# Editing a minibinder against flagellar protein FliL

Target, FliL: MTKKSLFAGLLLIISQIFSPAIHAEEEVAPQMGYFTLAPDLTTNFVTTGKKLGYIQIRVDILVADNRDLPQLERHNPQIRNALVEVLGQQPEQRIKSLAGREEIRKECLTAINELLLAETGKTLAVDLLFTKYIYQ

Starting binder: SVIELILEAGRILAEPDRKAYAGEDYELSPEKRARFEELLRELSAKVPPEERVEVFKLIISAGVILALTEPQ

Here is the predicted structure of the unmutated complex.
Amino acid sequence: MTKKSLFAGLLLIISQIFSPAIHAEEEVAPQMGYFTLAPDLTTNFVTTGKKLGYIQIRVDILVADNRDLPQLERHNPQIRNALVEVLGQQPEQRIKSLAGREEIRKECLTAINELLLAETGKTLAVDLLFTKYIYQ
Amino acid sequence: SVIELILEAGRILAEPDRKAYAGEDYELSPEKRARFEELLRELSAKVPPEERVEVFKLIISAGVILALTEPQ
């Protein structure tokens, strides 16, 4: 064993300690994320008249770390189904009221996070926004 | 500047909240959606990871406050 070999080994160890902090696994720093559920959710609801109501909703999901967006995309069909189920249970007066819309939004967030917890082990959704909310 | 970014993001969200209060339809325009995403990217450069949930809460709160307090 030579002193040069020991010095080279020590330098490699030191660079391993600093390399992860400097060279980035974080080279692309994780960003806040914004997942748009596509296509828009469309469903009917029962009105007080003889006609079925029609609602079209765009759902955007906020995540603290955009590296989790592939997990949301992977579970897009299950997320969509969970939201359709929540919306399909709603009466007209809840859909059309401010308080009802907020209650529905929170129920959707809970349903998504229950699904994501079961599928990924984490409640990935920080919040949920309706960026389209159109009814007839 | 972080505060300014939060307020701008919140103002974008104020439009859907204002429409909801008025009982009106709303769809966020593609331009506003793109700007909101850009603001999140800018905020990510300035906000450490442990504060990001709080930043989202502030953005959403700002949207509600602006919807309730600003004229249409």

Nothing here comes from an experiment: the structures and all changes in binding are model predictions.

## Step 1: D to N at position 25, L to I at 28, I to H at 60

Computed binding goes up. In the binder's third helix, I60 only rests against target D127, whereas H60 hydrogen-bonds to both D127 and R105, a plausible gain at a charged patch. In the binder's loop, N25 adds a hydrogen bond to the backbone of target Y135, and I28 preserves the backbone pairing with target T131. The pose also shifts, so no single edit can be credited. All three enter the baseline.

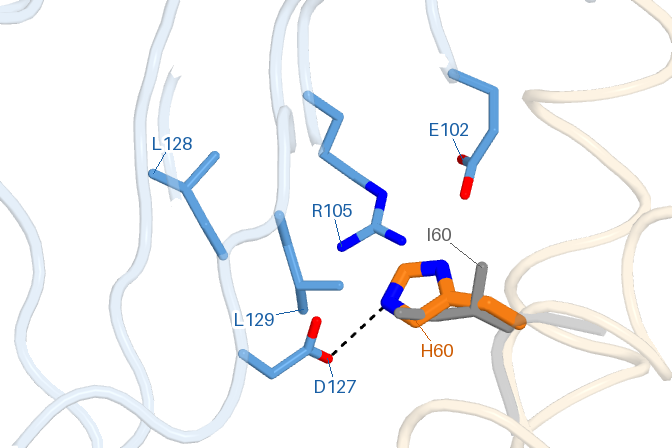
I to H at position 60 near target R105 and D127, with the old binder overlaid on the new pose (old side chain gray, new orange, target residues blue). Only one of the repeated predictions is pictured each time, with dashes for its possible hydrogen bonds; some don't hold up in repeat predictions, and the text doesn't count them.

## Step 2: A to R at position 20, E to D at 24, N to Q at 25

These edits are predicted to be very damaging, and the baseline stands. The small A20 in the first helix fits against target L98 and R101, while arginine finds no lasting partner, perhaps owing to its bulk and positive charge. The loop looks less suspect: Q25 retains the bond to target Y135, and D24 gains a backbone hydrogen bond to target R101.

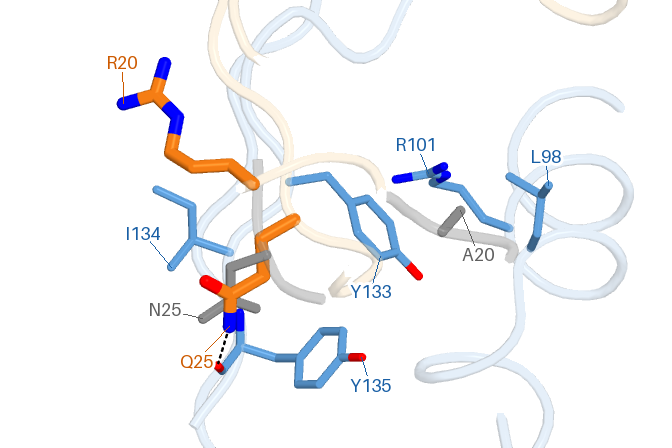
N to Q at position 25 and A to R at 20, with target L98, R101 and Y135.

## Step 3: N to H at position 25, F to E at 56

The modelled interface deteriorates sharply, and both edits are dropped. The binder cannot be placed reliably, so only the old contacts offer a clue. F56, in the third helix, sits among target M32, L62 and V126, beside D127, and a carboxylate would probably be costly in that greasy site next to another acid. Replacing N25 may contribute too.

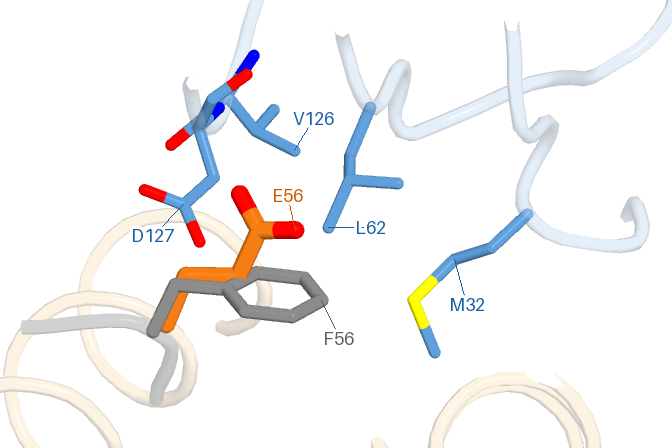
F to E at position 56, overlaid on the earlier pose, with target M32, L62, V126 and D127.

## Step 4: E to Q at position 27, F to W at 56, H to K at 60

Computed binding goes far down, leaving the baseline unchanged. In the loop, neutral Q27 forfeits the salt bridges to target R58 and K132, though it hydrogen-bonds to the latter. The larger W56 reaches target L129 but loses M32 and V126. K60 pairs with target D127 at the price of bringing positive charge near R105. Any of these could hurt.

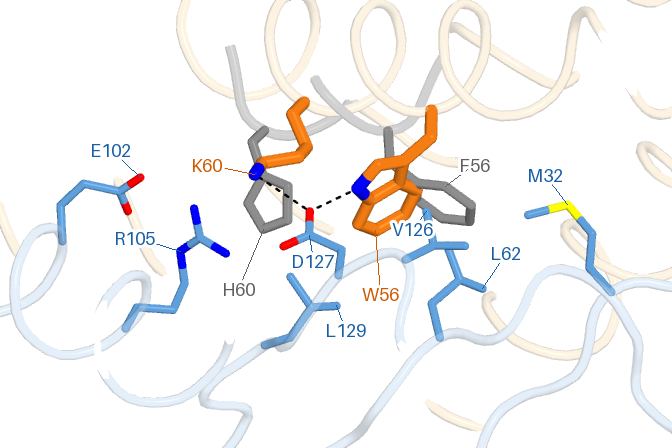
F to W at position 56 and H to K at 60, with target M32, R105, V126 and D127.

## Step 5: E to S at position 54, H to I at 60

The pair is predicted to be strongly damaging and is discarded. Binder position 54 has no persistent target contact with either residue. I60 lies against target D127 and L129 but cannot reproduce histidine's hydrogen bonds, which makes it the likelier cause, although serine may also weaken the helix.

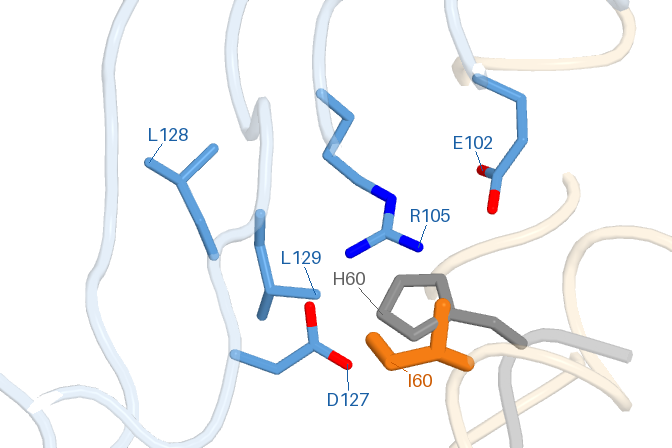
H to I at position 60, with target R105, D127 and L129.

## Step 6: I to V at position 28, R to K at 41, L to I at 58

The modelled interface deteriorates, so the baseline holds. V28 keeps the pairing with target T131, and K41 in the second helix, like the arginine, only grazes target Q31. The clearest local change is in the third helix, where L58 touches target L10 and I13 but I58 does not, possibly because it branches closer to the backbone.

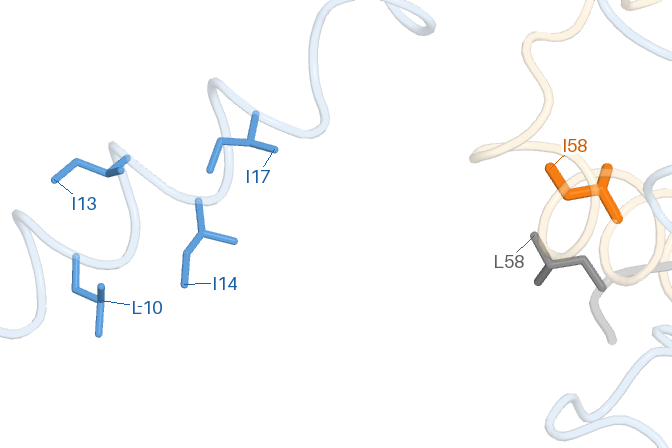
L to I at position 58, with target L10, I13, I14 and I17.

## Step 7: Y to L at position 21, S to A at 44

This combination is predicted to be advantageous and becomes the baseline. L21, in the first helix, takes over tyrosine's contact with target L98, a reasonable aliphatic match. A44, in the second, gives up a hydrogen bond to the backbone of target M32 and leans on that residue instead. As the pose shifts, binder R41 bonds to that backbone, which may compensate.

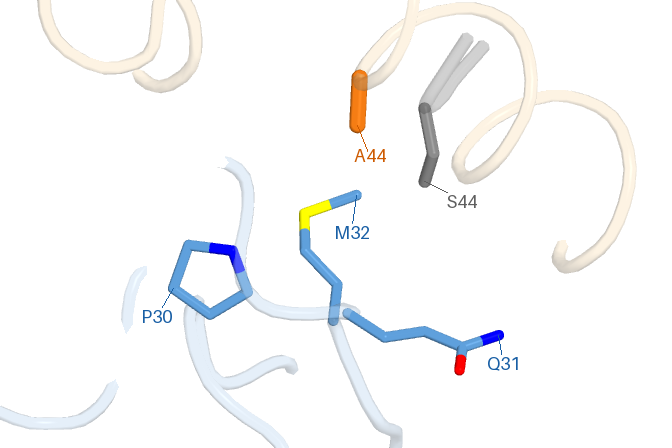
S to A at position 44, with target P30, Q31 and M32.

## Step 8: A to K at position 20, A to K at 44, F to P at 56

Computed binding drops steeply, and nothing is kept. With no trustworthy pose, I can only reason from the baseline. Long, charged lysines replace alanines facing the nonpolar target residues L98 and M32, while proline removes an aromatic contact and probably distorts the third helix.

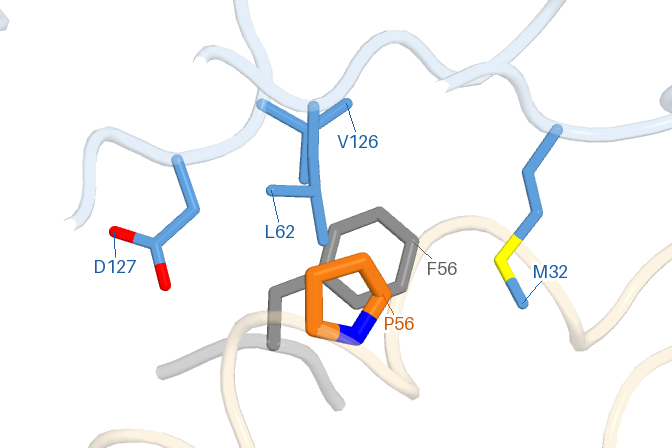
F to P at position 56, with target M32, L62, V126 and D127.

## Step 9: L to H at position 58, H to L at 60

Here the modelled interface deteriorates badly, and the swap is rejected. H58 loses leucine's contact with target I17, and L60 merely brushes target R105 and D127 without hydrogen bonding. These nearby positions seem to have opposite needs, with 58 facing a hydrophobic helix and 60 a pair of charges.

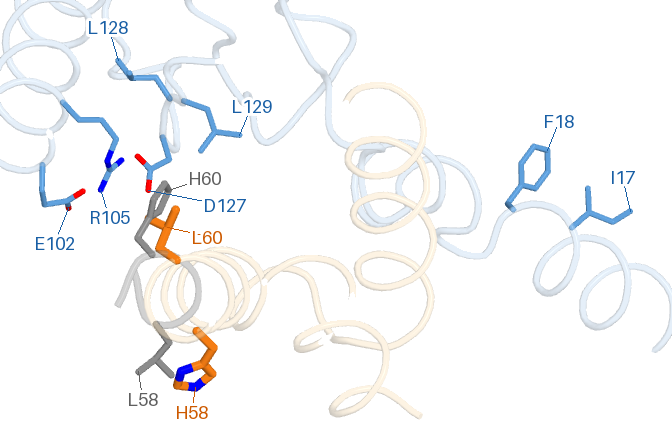
H to L at position 60 and L to H at 58, with target I17, R105 and D127.

## Step 10: V to D at position 55, H to D at 60, V to M at 64

Together these are predicted to be severely damaging, and the baseline stays. No dependable pose emerges. D60 could be repelled by target D127, D55 puts charge in place of a hydrophobic side chain, and M64 needs more room than the valine beside target L98. Their effects cannot be separated.

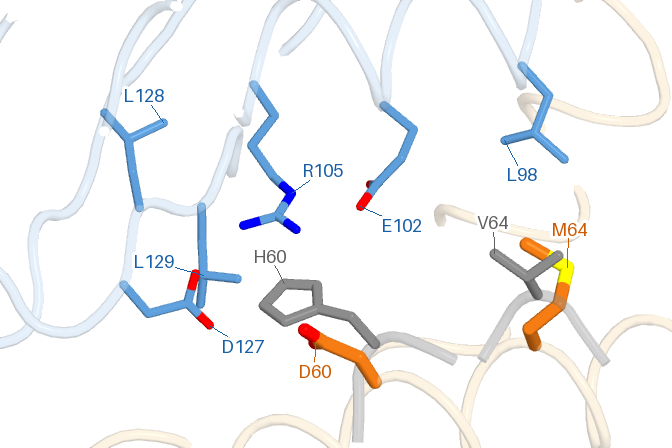
H to D at position 60 and V to M at 64, with target L98, R105 and D127.

## Step 11: Y to K at position 26, R to V at 41

Computed binding falls a long way, so neither edit survives. In the loop, K26 maintains the backbone pairing with target Y133 but loses tyrosine's hydrogen bonds to target R101 and the F130 backbone. It also sets a positive charge beside that arginine, which is probably unfavorable. V41, meanwhile, cannot supply the bond to the backbone of target M32.

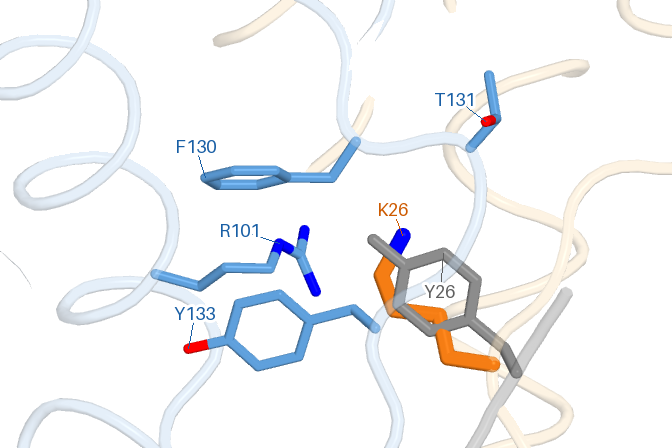
Y to K at position 26, with target R101, F130 and Y133.

## Step 12: A to S at position 44, F to I at 56

The modelled interface improves, and both edits join the baseline. S44 restores its hydrogen bond to the backbone of target M32. I56 holds target M32, L62 and V126 while no longer touching D127, suggesting that this patch needs a hydrophobic partner but no ring. Elsewhere, binder E27 regains its salt bridge to target K132, and binder Y26 loses its side-chain hydrogen bonds. Either edit could drive the gain.

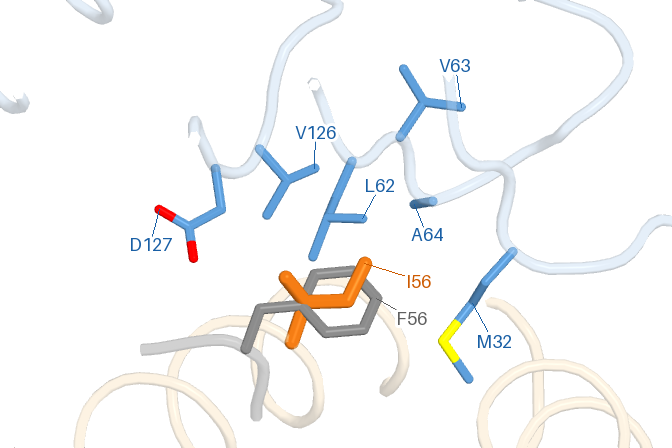
F to I at position 56, with target M32, L62 and V126.

## Step 13: V to T at position 55, K to L at 57

These edits are predicted to be tolerated, with essentially no change, and are not carried forward. Both lie in the third helix. The more polar T55 loses contact with target F18, while L57 settles against target V126, so one hydrophobic contact may offset the other.

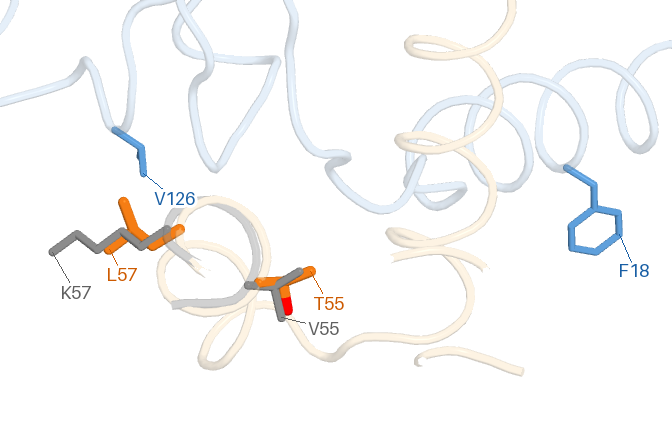
K to L at position 57 and V to T at 55, with target F18 and V126.

## Step 14: Y to L at position 26, S to F at 44, R to Q at 52

Computed binding goes down, and the baseline is retained. In a shifted pose, L26 still pairs with target Y133, and F44 meets target M32 and L62. However, the hydrogen bonds from binder S44 and R52 to the target backbone at M32 and P30 disappear. The added nonpolar contact apparently does not cover the losses.

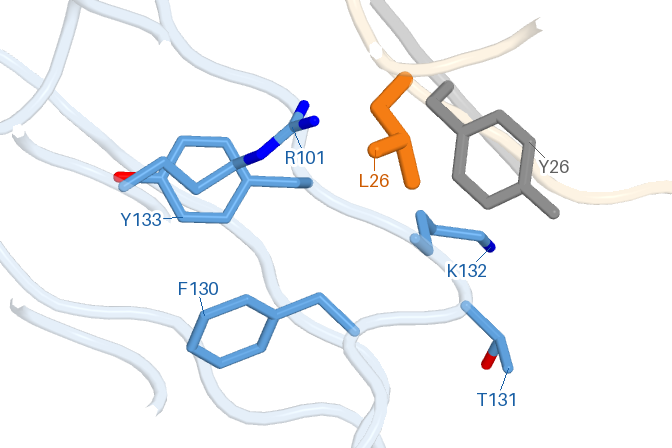
Y to L at position 26, with target R101, T131, K132 and Y133.

## Step 15: N to E at position 25, V to I at 53

The prediction is that this pair is highly damaging, and it is set aside. I53 touches target V126 just as valine does. E25 remains against target I134 but loses the bond to the Y135 backbone, plausibly because a carboxylate, unlike an amide, cannot donate a hydrogen bond.

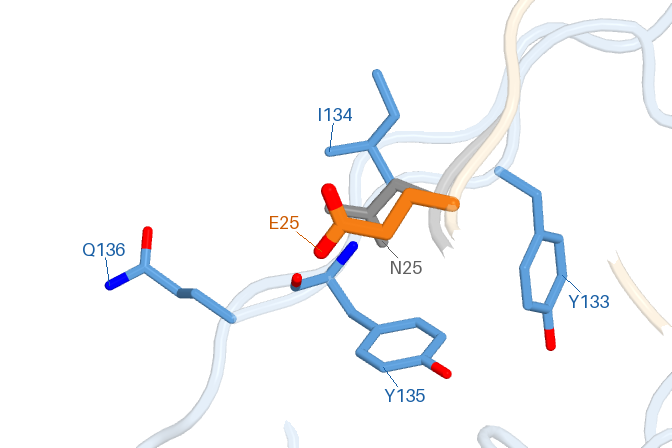
N to E at position 25, with target I134 and Y135.

## Step 16: V to F at position 2, L to M at 43

The modelled interface deteriorates, and the baseline is unchanged. V2, at the start of the first helix, contacts target F18, while the bulkier F2 has no stable partner, perhaps because it fits poorly. Binder position 43 only skims target M32 either way, so the contacts say little about its role.

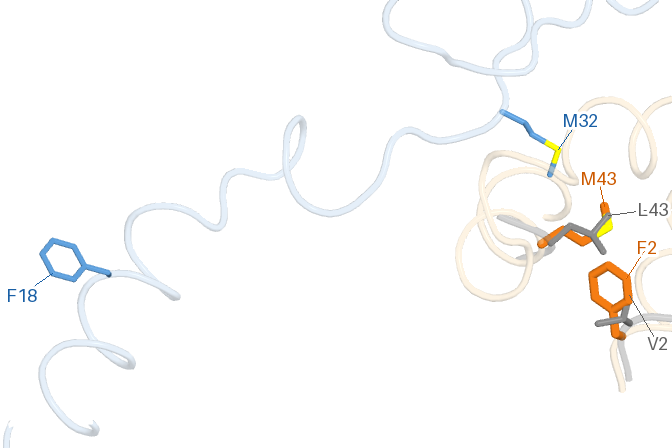
V to F at position 2 and L to M at 43, with target F18 and M32.

## Step 17: R to L at position 41, R to I at 52

Computed binding goes down heavily, so both arginines stay. Binder position 41 is marginal to the interface before and after. In the third helix, I52 keeps the contact with target M32 but cannot bond to the P30 backbone. That loss is the visible candidate, though removing two positive charges may also matter.

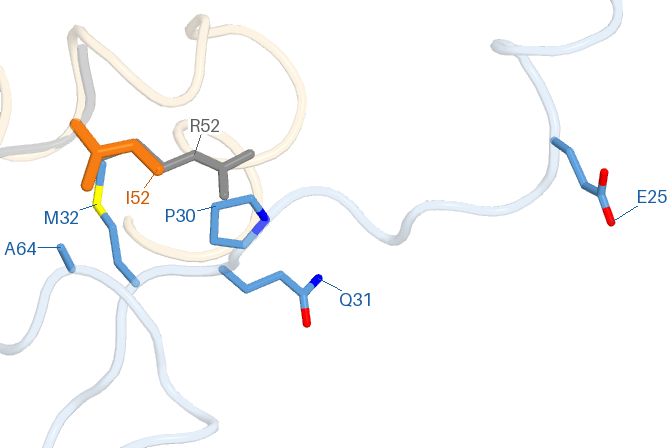
R to I at position 52, with target E25, P30, M32 and A64.

## Step 18: N to D at position 25, H to V at 60

The modelled interface deteriorates greatly, and the edits are not adopted. D25 loses the bond to the backbone of target Y135, and V60 touches target D127 without bonding to it or to R105. Both sites return to their starting chemistry, which supports a role for these hydrogen bonds without showing which matters more.

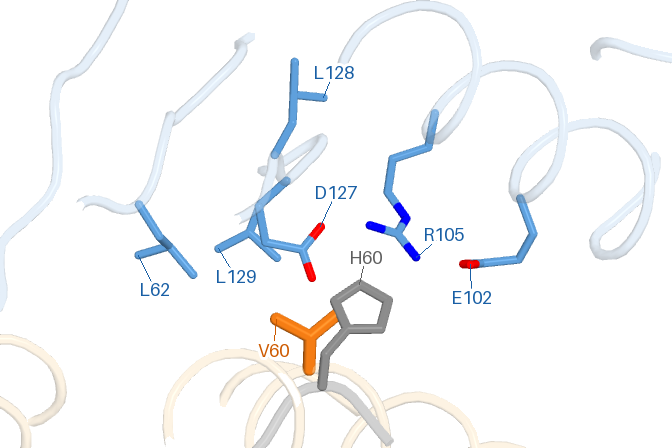
H to V at position 60, with target R105, D127 and L129.

## The resulting design and what FliL wants from a binder

The best design is the baseline from step 12: SVIELILEAGRILAEPDRKALAGENYEISPEKRARFEELLRELSAKVPPEERVEVIKLIHSAGVILALTEPQ

It carries Y to L at position 21, D to N at 25, L to I at 28, F to I at 56 and I to H at 60. Its computed binding is far above that of the starting binder, and its interface is predicted with confidence.

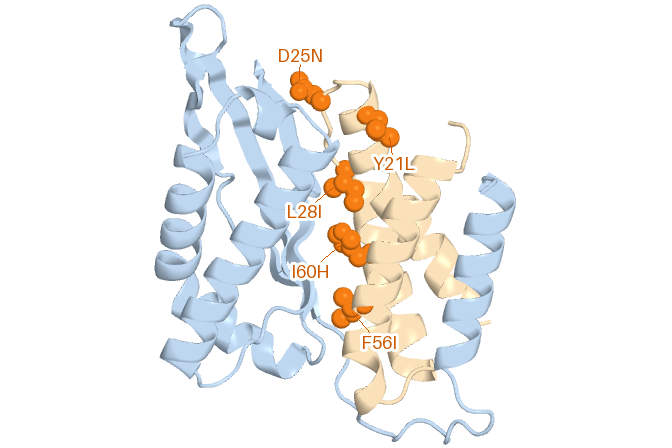
The final complex, with the target pale blue, the binder pale orange and side chains that differ from the start as orange spheres.

Because every step combines edits, preferences at single positions are inferences. The predictions favor a binder loop whose backbone at 26 and 28 pairs with the target strand at Y133 and T131. Around that pairing, they favor asparagine at 25 to bond to target Y135, tyrosine at 26, and glutamate at 27 facing target R58 and K132. In the helices, they favor histidine at 60 to bridge target R105 and D127, and arginine at 52 to reach the backbone of target P30. Binder R33 also forms a salt bridge with target D60, but is never varied.

The nonpolar surfaces appear to suit moderate aliphatic side chains: isoleucine at 56 against target M32, L62 and V126, leucine at 21 against target L98, and valine at 2 and leucine at 58 along the target's N-terminal segment. Small residues are favored at 20 and 44.

The predictions argue against acids at binder positions 25, 56 and 60, positive charge near target R101 or R105, an aliphatic residue at 60, and proline at 56.